# A nanobody against a Micromonosporaceae anti-sigma factor antagonist

A helical leucine lying beside an accessible β-strand gave this site its character, offering a hydrophobic surface next to backbone available for pairing. The target was an anti-sigma factor antagonist from Micromonosporaceae, possibly a single domain of it.

Target sequence: MAAAHDDMQPITQEPARQLVEVSVTDPLDTSATPRVRALLDDAAALRPADLVVDMTACTYVDATGIGMLLDVHRKVWRDGGRLTLRNLSPKVARTLQLARVDRVLHVTGTAVGPANASS

Starting nanobody: QVQLVESGGGVVQPGRSLRLSCAASGFTGGIVNMGWYRQAPGKQRELVARIFSNGLIKNYADSVKGRFTISRDNSKNTMYLQMNSLKPEDTAVYYCAADERYPDGSTKTHWGQGTQVTVSS

The predicted pose of the binder on its target:
Amino acid sequence: MAAAHDDMQPITQEPARQLVEVSVTDPLDTSATPRVRALLDDAAALRPADLVVDMTACTYVDATGIGMLLDVHRKVWRDGGRLTLRNLSPKVARTLQLARVDRVLHVTGTAVGPANASS
Amino acid sequence: QVQLVESGGGVVQPGRSLRLSCAASGFTGGIVNMGWYRQAPGKQRELVARIFSNGLIKNYADSVKGRFTISRDNSKNTMYLQMNSLKPEDTAVYYCAADERYPDGSTKTHWGQGTQVTVSS
Repeated sequence: MAAAHDDMQPITQEPARQLVEVSVTDPLDTSATPRVRALLDDAAALRPADLVVDMTACTYVDATGIGMLLDVHRKVWRDGGRLTLRNLSPKVARTLQLARVDRVLHVTGTAVGPANASS
Repeated sequence: QVQLVESGGGVVQPGRSLRLSCAASGFTGGIVNMGWYRQAPGKQRELVARIFSNGLIKNYADSVKGRFTISRDNSKNTMYLQMNSLKPEDTAVYYCAADERYPDGSTKTHWGQGTQVTVSS
């Protein structure tokens, strides 16, 4: 019975349709982007159906940060998921709009207080 | 010895809230994540929510999105699940789980014994 060595606990085979939330607590600039990219790569490795990036504490994004977000979007999309940015400040939302990535990156809401807004 | 001790289960009416706690002790390696799974009669055990050691990455089953919130007190290795707006479909045994990483890179999942949550009118 060699095939039974890890049949010790029948658990879920794969999470079906999971949401992964990631809180970004740094501005998305050249200095912080490597750290944030590593965090988002860890989240994407879970192969989520929805990867939600909570931007409540993120007040700034530059071209390096936009490029990183697009790379993560493509990674998640390749695995059949969707990247969603949530709670963008008006400044960050405007920056993404001017860079014309708001049609590629799914965005919900603007920067808000403590509400757990999923709509 | 690794121990995961759940508390906070019970019987409640639909629309009410419960808060589950899981106290972890006895780990010699690093805890990579902790989470809640549930199993209803006749169904497979499913992930409900999971929180990673950095506290910045959280998983939720789609069925609990917006209603349940996982959190962790890093100083105590204690994890919480706030369950709001409970529905009869949430009725299940809820299990705490924790993944431990050893220096050789291997991981082991530890399970609690479960706590019953029953939502009925």

Numbering is sequential along each chain and follows no antibody scheme. All structures and effects on binding were computed predictions, not measurements.

In the starting model, binder Leu56, Lys58 and Tyr60 formed backbone hydrogen bonds with target Ser23, Glu21 and Leu19, respectively. This laid CDR2 along the strand, with binder Ile57 between target Val22 and the helix bearing Leu39, Asp42 and Ala43. Each variant was made by mutating the current lead, initially this nanobody.

## 1. p.Leu56Tyr

With p.Leu56Tyr, engagement with the target was predicted to be severely impaired. This CDR2 position kept its backbone bond to target Ser23 and its contact with Leu39, while the ring added packing against Ser23 and Thr25. Binder Tyr60, however, lost touch with target Glu21, so the extra bulk may have disturbed the fit along the strand.

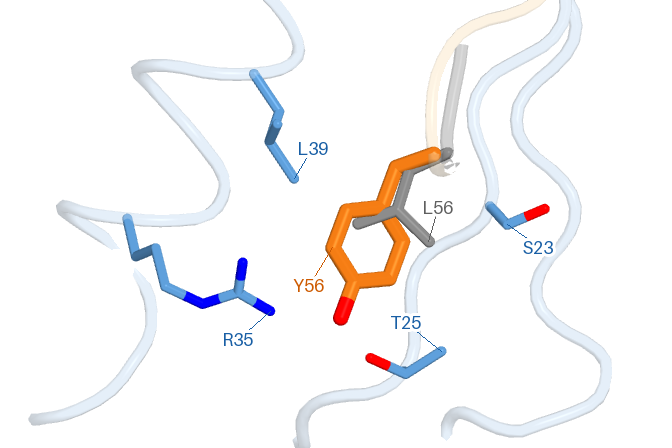
The p.Leu56Tyr site, with the old side chain gray, the new one orange, and target Ser23, Thr25, Arg35 and Leu39 blue. Each close-up shows one of several predicted models, with close polar atoms joined by dashes; some don't hold up in repeat predictions, and the text doesn't count them.

## 2. p.Ser53Lys

Once p.Ser53Lys was made, the binder was expected to grip more tightly than the current lead. Serine at this CDR2 position had made no lasting contact. Lysine reached the target helix, lay against Leu39 and Asp42, and formed a salt bridge with the latter. That apparently outweighed binder Ile57 losing its contact with target Asp42 as the pose shifted. The mutation was kept.

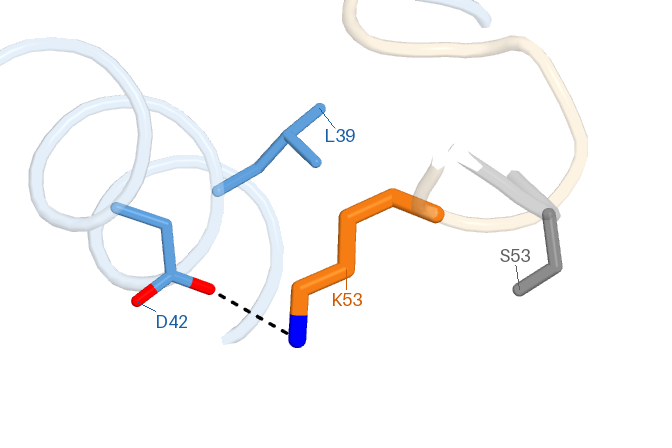
The p.Ser53Lys site beside target Leu39 and Asp42, with the old binder superposed on the new pose.

## 3. p.Phe52Leu/p.Leu56Val

In the computational screen, p.Phe52Leu/p.Leu56Val was predicted to weaken binding greatly. Binder residue 52 exchanged target Leu46 for Thr12, and valine at 56 kept the backbone bond but stopped packing against target Ser23. The binder shifted, gaining framework contacts with target Glu14 and Arg17 while its Lys53 left target Leu39. Neither mutation could be blamed alone.

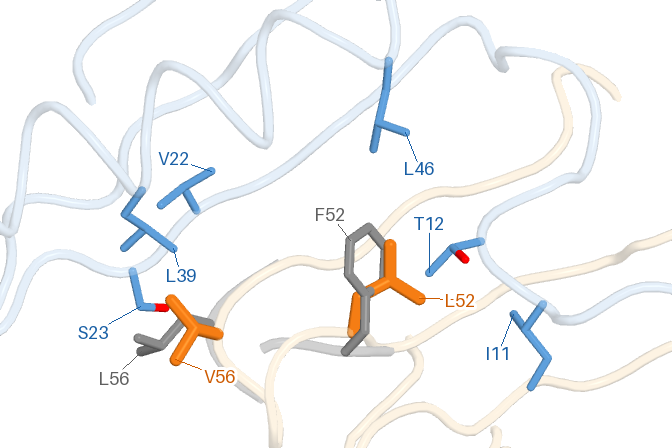
The p.Phe52Leu/p.Leu56Val sites overlaid in the new pose, with target Thr12, Ser23, Leu39 and Leu46.

## 4. p.Ile57Phe

The modelled outcome of p.Ile57Phe was a strongly destabilized complex. Isoleucine had nestled among target Val22, Leu39 and Ala43, whereas the variant could not be placed reliably. A rigid ring was plausibly too large for the space between strand and helix.

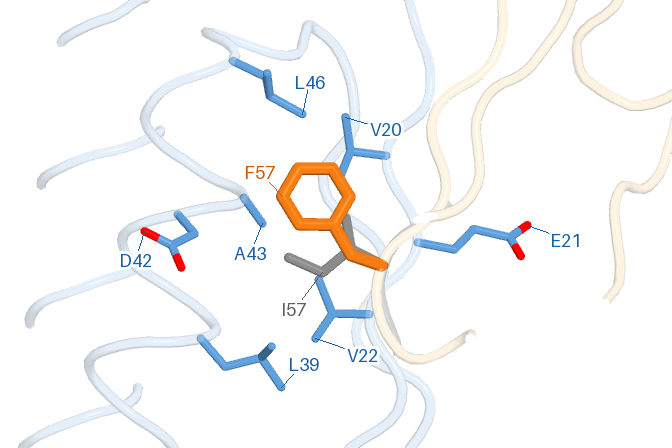
The p.Ile57Phe variant placed on the earlier pose, among target Val22, Leu39, Asp42 and Ala43.

## 5. p.Ile57Val

By prediction, p.Ile57Val was likely a wash. Valine retained target Val22 and Leu39 but no longer reached Ala43, and binder Asn59 slipped off target Leu46. A slightly smaller branched side chain seemed tolerable, but the current lead kept isoleucine.

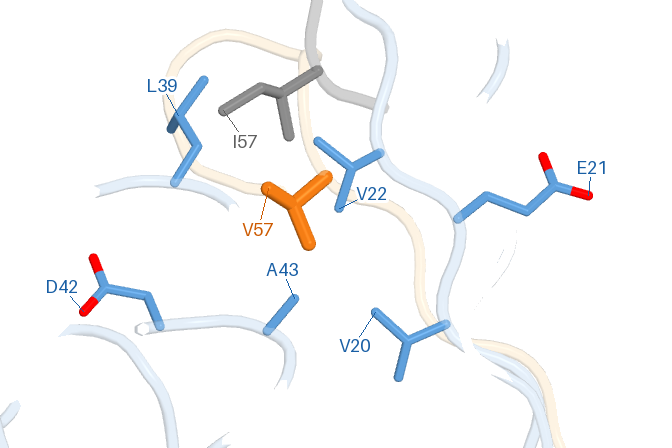
The p.Ile57Val site with target Val22, Leu39 and Ala43.

## 6. p.Leu56Thr

When the binder took on p.Leu56Thr, its computed engagement was badly impaired. Threonine preserved the backbone bond to target Ser23 and the Leu39 contact, but lost the packing against Ser23 as the pose moved. A new hydrogen bond from binder Asn59 to the backbone of target Leu19 did not compensate. A short, polar side chain probably covered this patch less well than leucine.

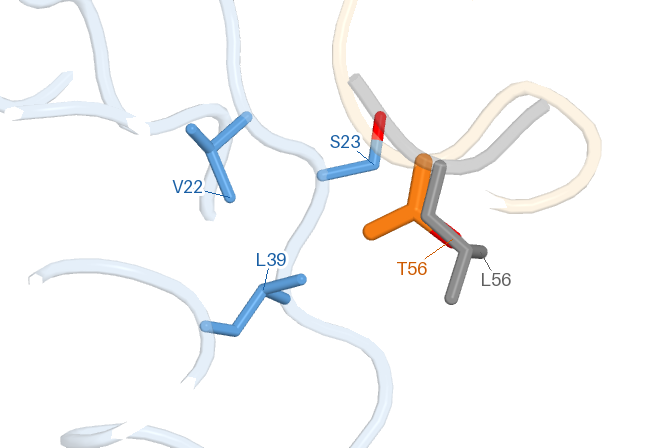
The p.Leu56Thr site overlaid in the new pose, near target Val22, Ser23 and Leu39.

## 7. p.Asn59Val

With p.Asn59Val in place, the predicted grip was tighter than that of the current lead. Asparagine at this CDR2 position had touched target Val20 and Leu46; valine settled against Gln18 and Val20 in a shifted pose. Valine is nonpolar and favors β-structure, and either property could have suited this paired stretch. It was carried forward.

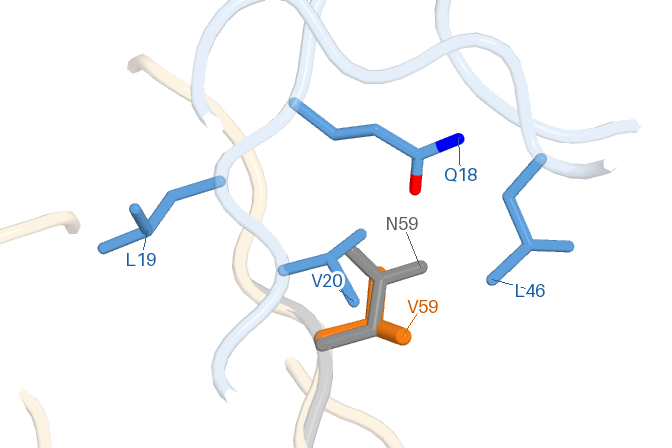
The p.Asn59Val site overlaid in the new pose, with target Gln18, Val20 and Leu46.

## 8. p.Phe52Ile/p.Thr107Glu

The screen predicted that p.Phe52Ile/p.Thr107Glu would strengthen binding. Binder residue 52 gave up its contact with target Leu46, while residue 107, in CDR3, had no stable partner before or after. The pose shifted, bringing binder Asp62 near the similarly charged target Asp50. These contacts did not explain the gain, and neither mutation could be credited separately. Both joined the current lead.

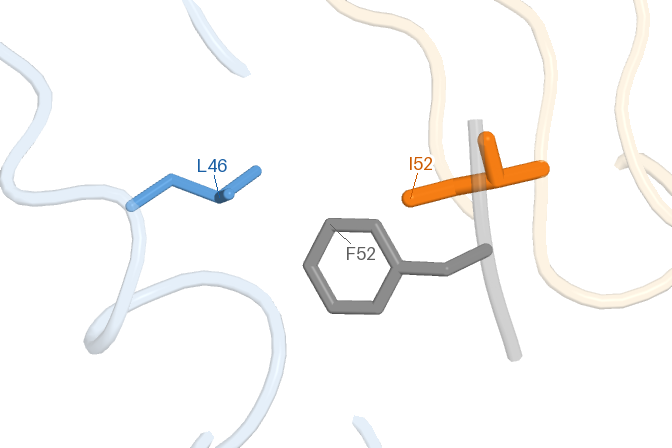
The p.Phe52Ile site and target Leu46.

## 9. p.Val59Asn

The computed result of the reversion p.Val59Asn was a much less stable complex. Asparagine hydrogen-bonded to target Gln18 and touched Leu46, but lost valine's packing against Gln18 and Val20. Nonpolar coverage of the strand appeared to be worth more than a hydrogen bond that water could also supply.

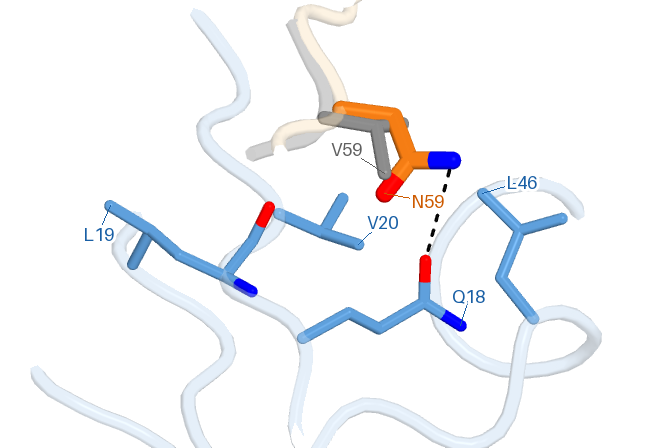
The p.Val59Asn site with target Gln18, Val20 and Leu46.

## 10. p.Lys53Ser

The reversion p.Lys53Ser was a predicted setback. Serine only grazed target Leu39, and the salt bridge to Asp42 disappeared. Binder Ile57 regained target Val22 without making up the difference, which supported the idea that lysine's reach and charge mattered.

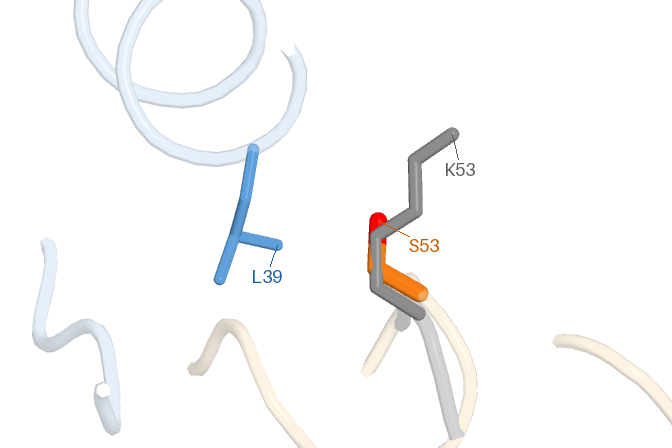
The p.Lys53Ser site overlaid in the new pose, beside target Leu39.

## 11. p.Val59Asn/p.Asp99Leu

With p.Val59Asn/p.Asp99Leu, engagement was expected to be greatly impaired. Asparagine kept contact with target Gln18 and Val20 and hydrogen-bonded to the former, but binder Asp62 lost its backbone bond to target Arg17. Position 99, in CDR3, made no persistent contact in either form. Because the asparagine alone had already been very costly, it could account for this result, although lost contact with target Val20 was evidently not the whole explanation.

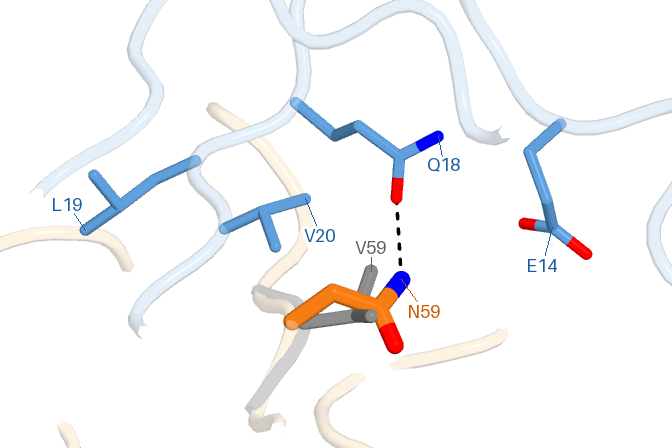
The p.Val59Asn site overlaid in the new pose, with target Glu14, Gln18 and Val20.

## 12. p.Ile57His

Once p.Ile57His was made, the modelled grip was far looser than that of the current lead. Isoleucine had contacted target Leu39 and Ala43; histidine added Val22, Asp42 and a hydrogen bond to the Leu39 backbone. The added contacts did not help, perhaps because fitting a polar ring into this largely hydrophobic niche cost too much.

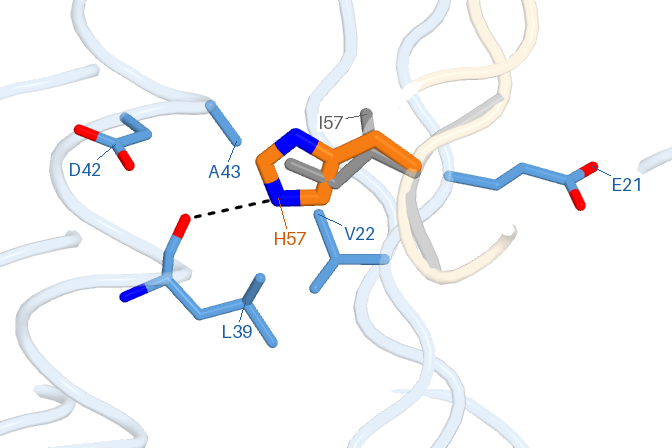
The p.Ile57His site overlaid in the new pose, among target Val22, Leu39, Asp42 and Ala43.

## 13. p.Val59Gln

In the screen, p.Val59Gln was predicted to weaken binding. Glutamine lay against target Gln18 and hydrogen-bonded to it, but let go of Val20. The penalty was milder than with asparagine, yet both amides pointed to a preference for a nonpolar, strand-forming residue.

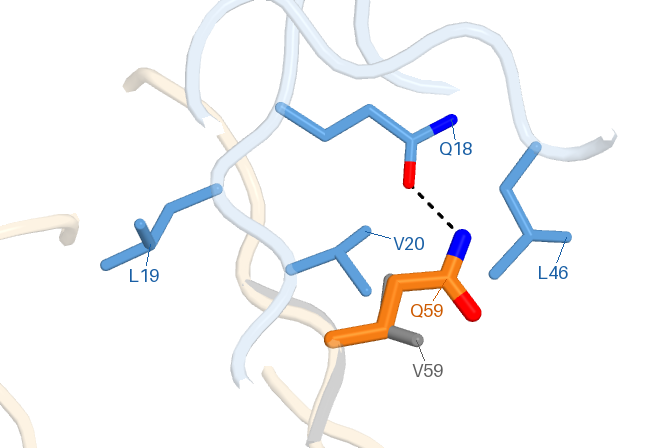
The p.Val59Gln site overlaid in the new pose, near target Gln18, Val20 and Leu46.

## 14. p.Arg101Lys

The predicted outcome of p.Arg101Lys was an essentially unchanged complex. Neither side chain at this CDR3 position engaged the target consistently, and the positive charge was conserved. The current lead retained arginine.

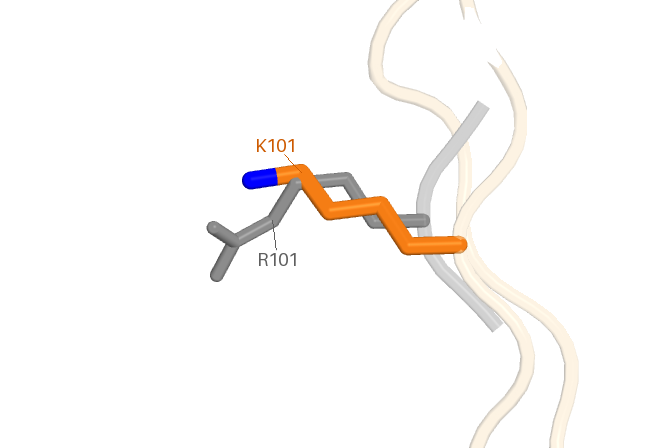
The p.Arg101Lys site, with no target residue near enough to draw.

## 15. p.Ile57Trp

According to the calculation, p.Ile57Trp was likely a major setback. Isoleucine had fitted against target Leu39 and Ala43, but with tryptophan no dependable arrangement of the complex emerged. As with phenylalanine, excess bulk was the simplest reading.

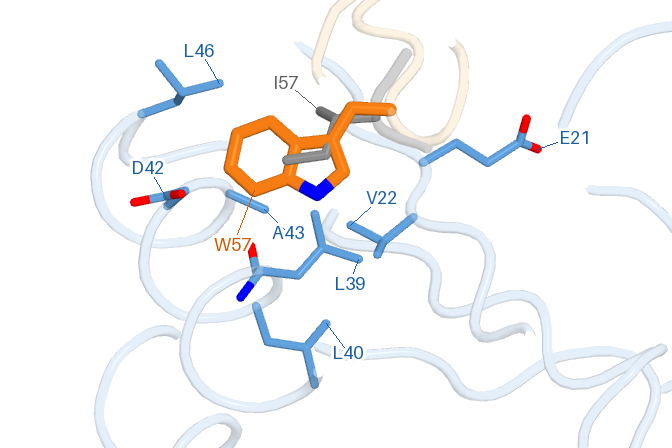
The p.Ile57Trp variant placed on the earlier pose, with target Val22, Leu39, Ala43 and Leu46.

## 16. p.Lys58Asp/p.Val59Ile

When the binder took on p.Lys58Asp/p.Val59Ile, its predicted engagement fell sharply. Aspartate kept the backbone bond to target Glu21 but put a negative charge beside that glutamate. Isoleucine retained target Gln18 and Val20 and added Leu46. Charge repulsion was a plausible cause, though neither mutation was tested alone.

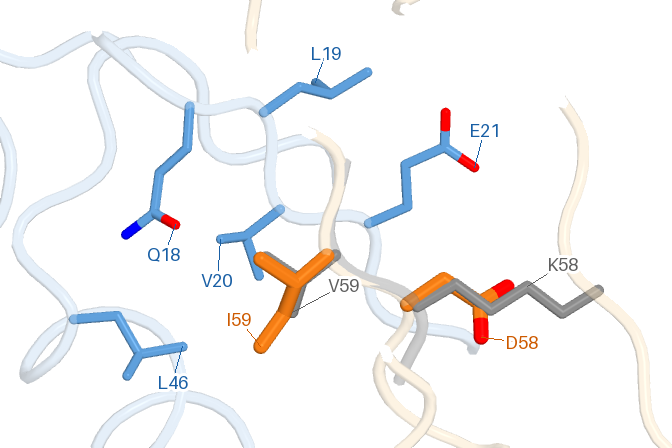
The p.Lys58Asp/p.Val59Ile sites overlaid in the new pose, with target Gln18, Val20, Glu21 and Leu46.

## 17. p.Leu56Ser/p.Ile57Arg

After p.Leu56Ser/p.Ile57Arg, the binder was expected to hold on far more loosely than the current lead. Both original side chains had leaned on target Leu39, and the variant had no trustworthy pose. Replacing hydrophobic neighbors with a small polar residue and a long charged one probably undermined that patch, but their effects could not be separated.

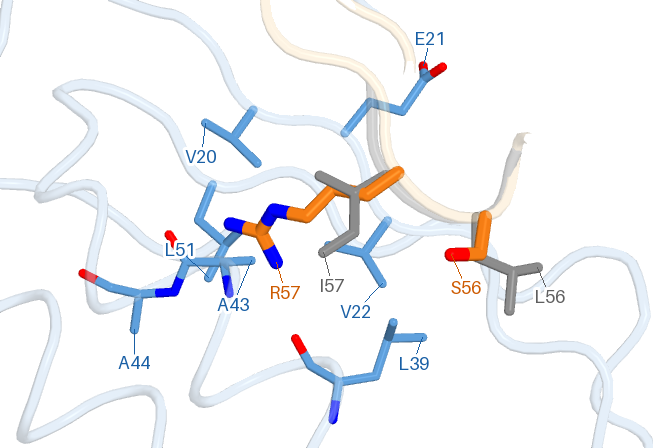
The p.Leu56Ser/p.Ile57Arg variant placed on the earlier pose, near target Val20, Val22, Leu39 and Ala43.

## 18. p.Lys58Phe

The screen predicted weaker binding for p.Lys58Phe. The backbone bond to target Glu21 survived, but the pose moved and binder Leu56 lost its backbone bond to target Ser23. Together with the aspartate variant, this suggested that lysine suited the neighborhood of target Glu21, although no salt bridge between them was seen.

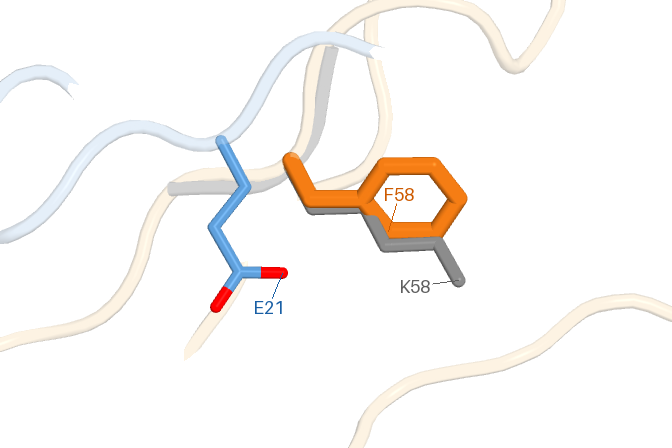
The p.Lys58Phe site overlaid in the new pose, beside target Glu21.

## The final design and what the target wanted

The best design was variant 8, which carried p.Phe52Ile/p.Ser53Lys/p.Asn59Val/p.Thr107Glu. It was predicted to bind far better than the starting nanobody, and its interface was modelled with confidence.

Final sequence: QVQLVESGGGVVQPGRSLRLSCAASGFTGGIVNMGWYRQAPGKQRELVARIIKNGLIKVYADSVKGRFTISRDNSKNTMYLQMNSLKPEDTAVYYCAADERYPDGSEKTHWGQGTQVTVSS

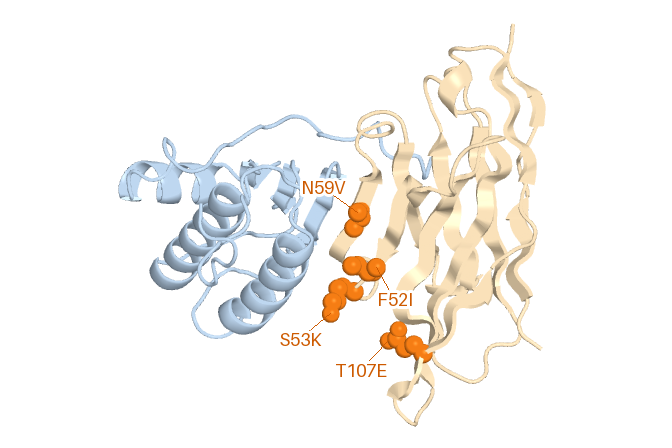
The final complex, with the target pale blue, the binder pale orange and side chains that differ from the start as orange spheres.

The predictions favored a binder that extended the target's sheet. Binder Leu56, Lys58, Tyr60 and Asp62 paired through their backbones with target Ser23, Glu21, Leu19 and Arg17, respectively. The binder's framework Lys65 also lay against target Leu19 and formed a salt bridge with Asp50. CDR2 and the adjoining framework thus carried the interface.

Among binder side chains, the predictions favored lysine at 53 to reach target Asp42, leucine at 56 against target Leu39, and a compact aliphatic residue, isoleucine or valine, at 57. They also favored lysine at 58 beside target Glu21 and valine at 59 over target Gln18 and Val20. They argued against rings at 57, tyrosine or threonine at 56, amides at 59, and phenylalanine or, less certainly, a negative charge at 58. Extra contacts and hydrogen bonds counted for little when the side chain's shape or polarity did not suit the site.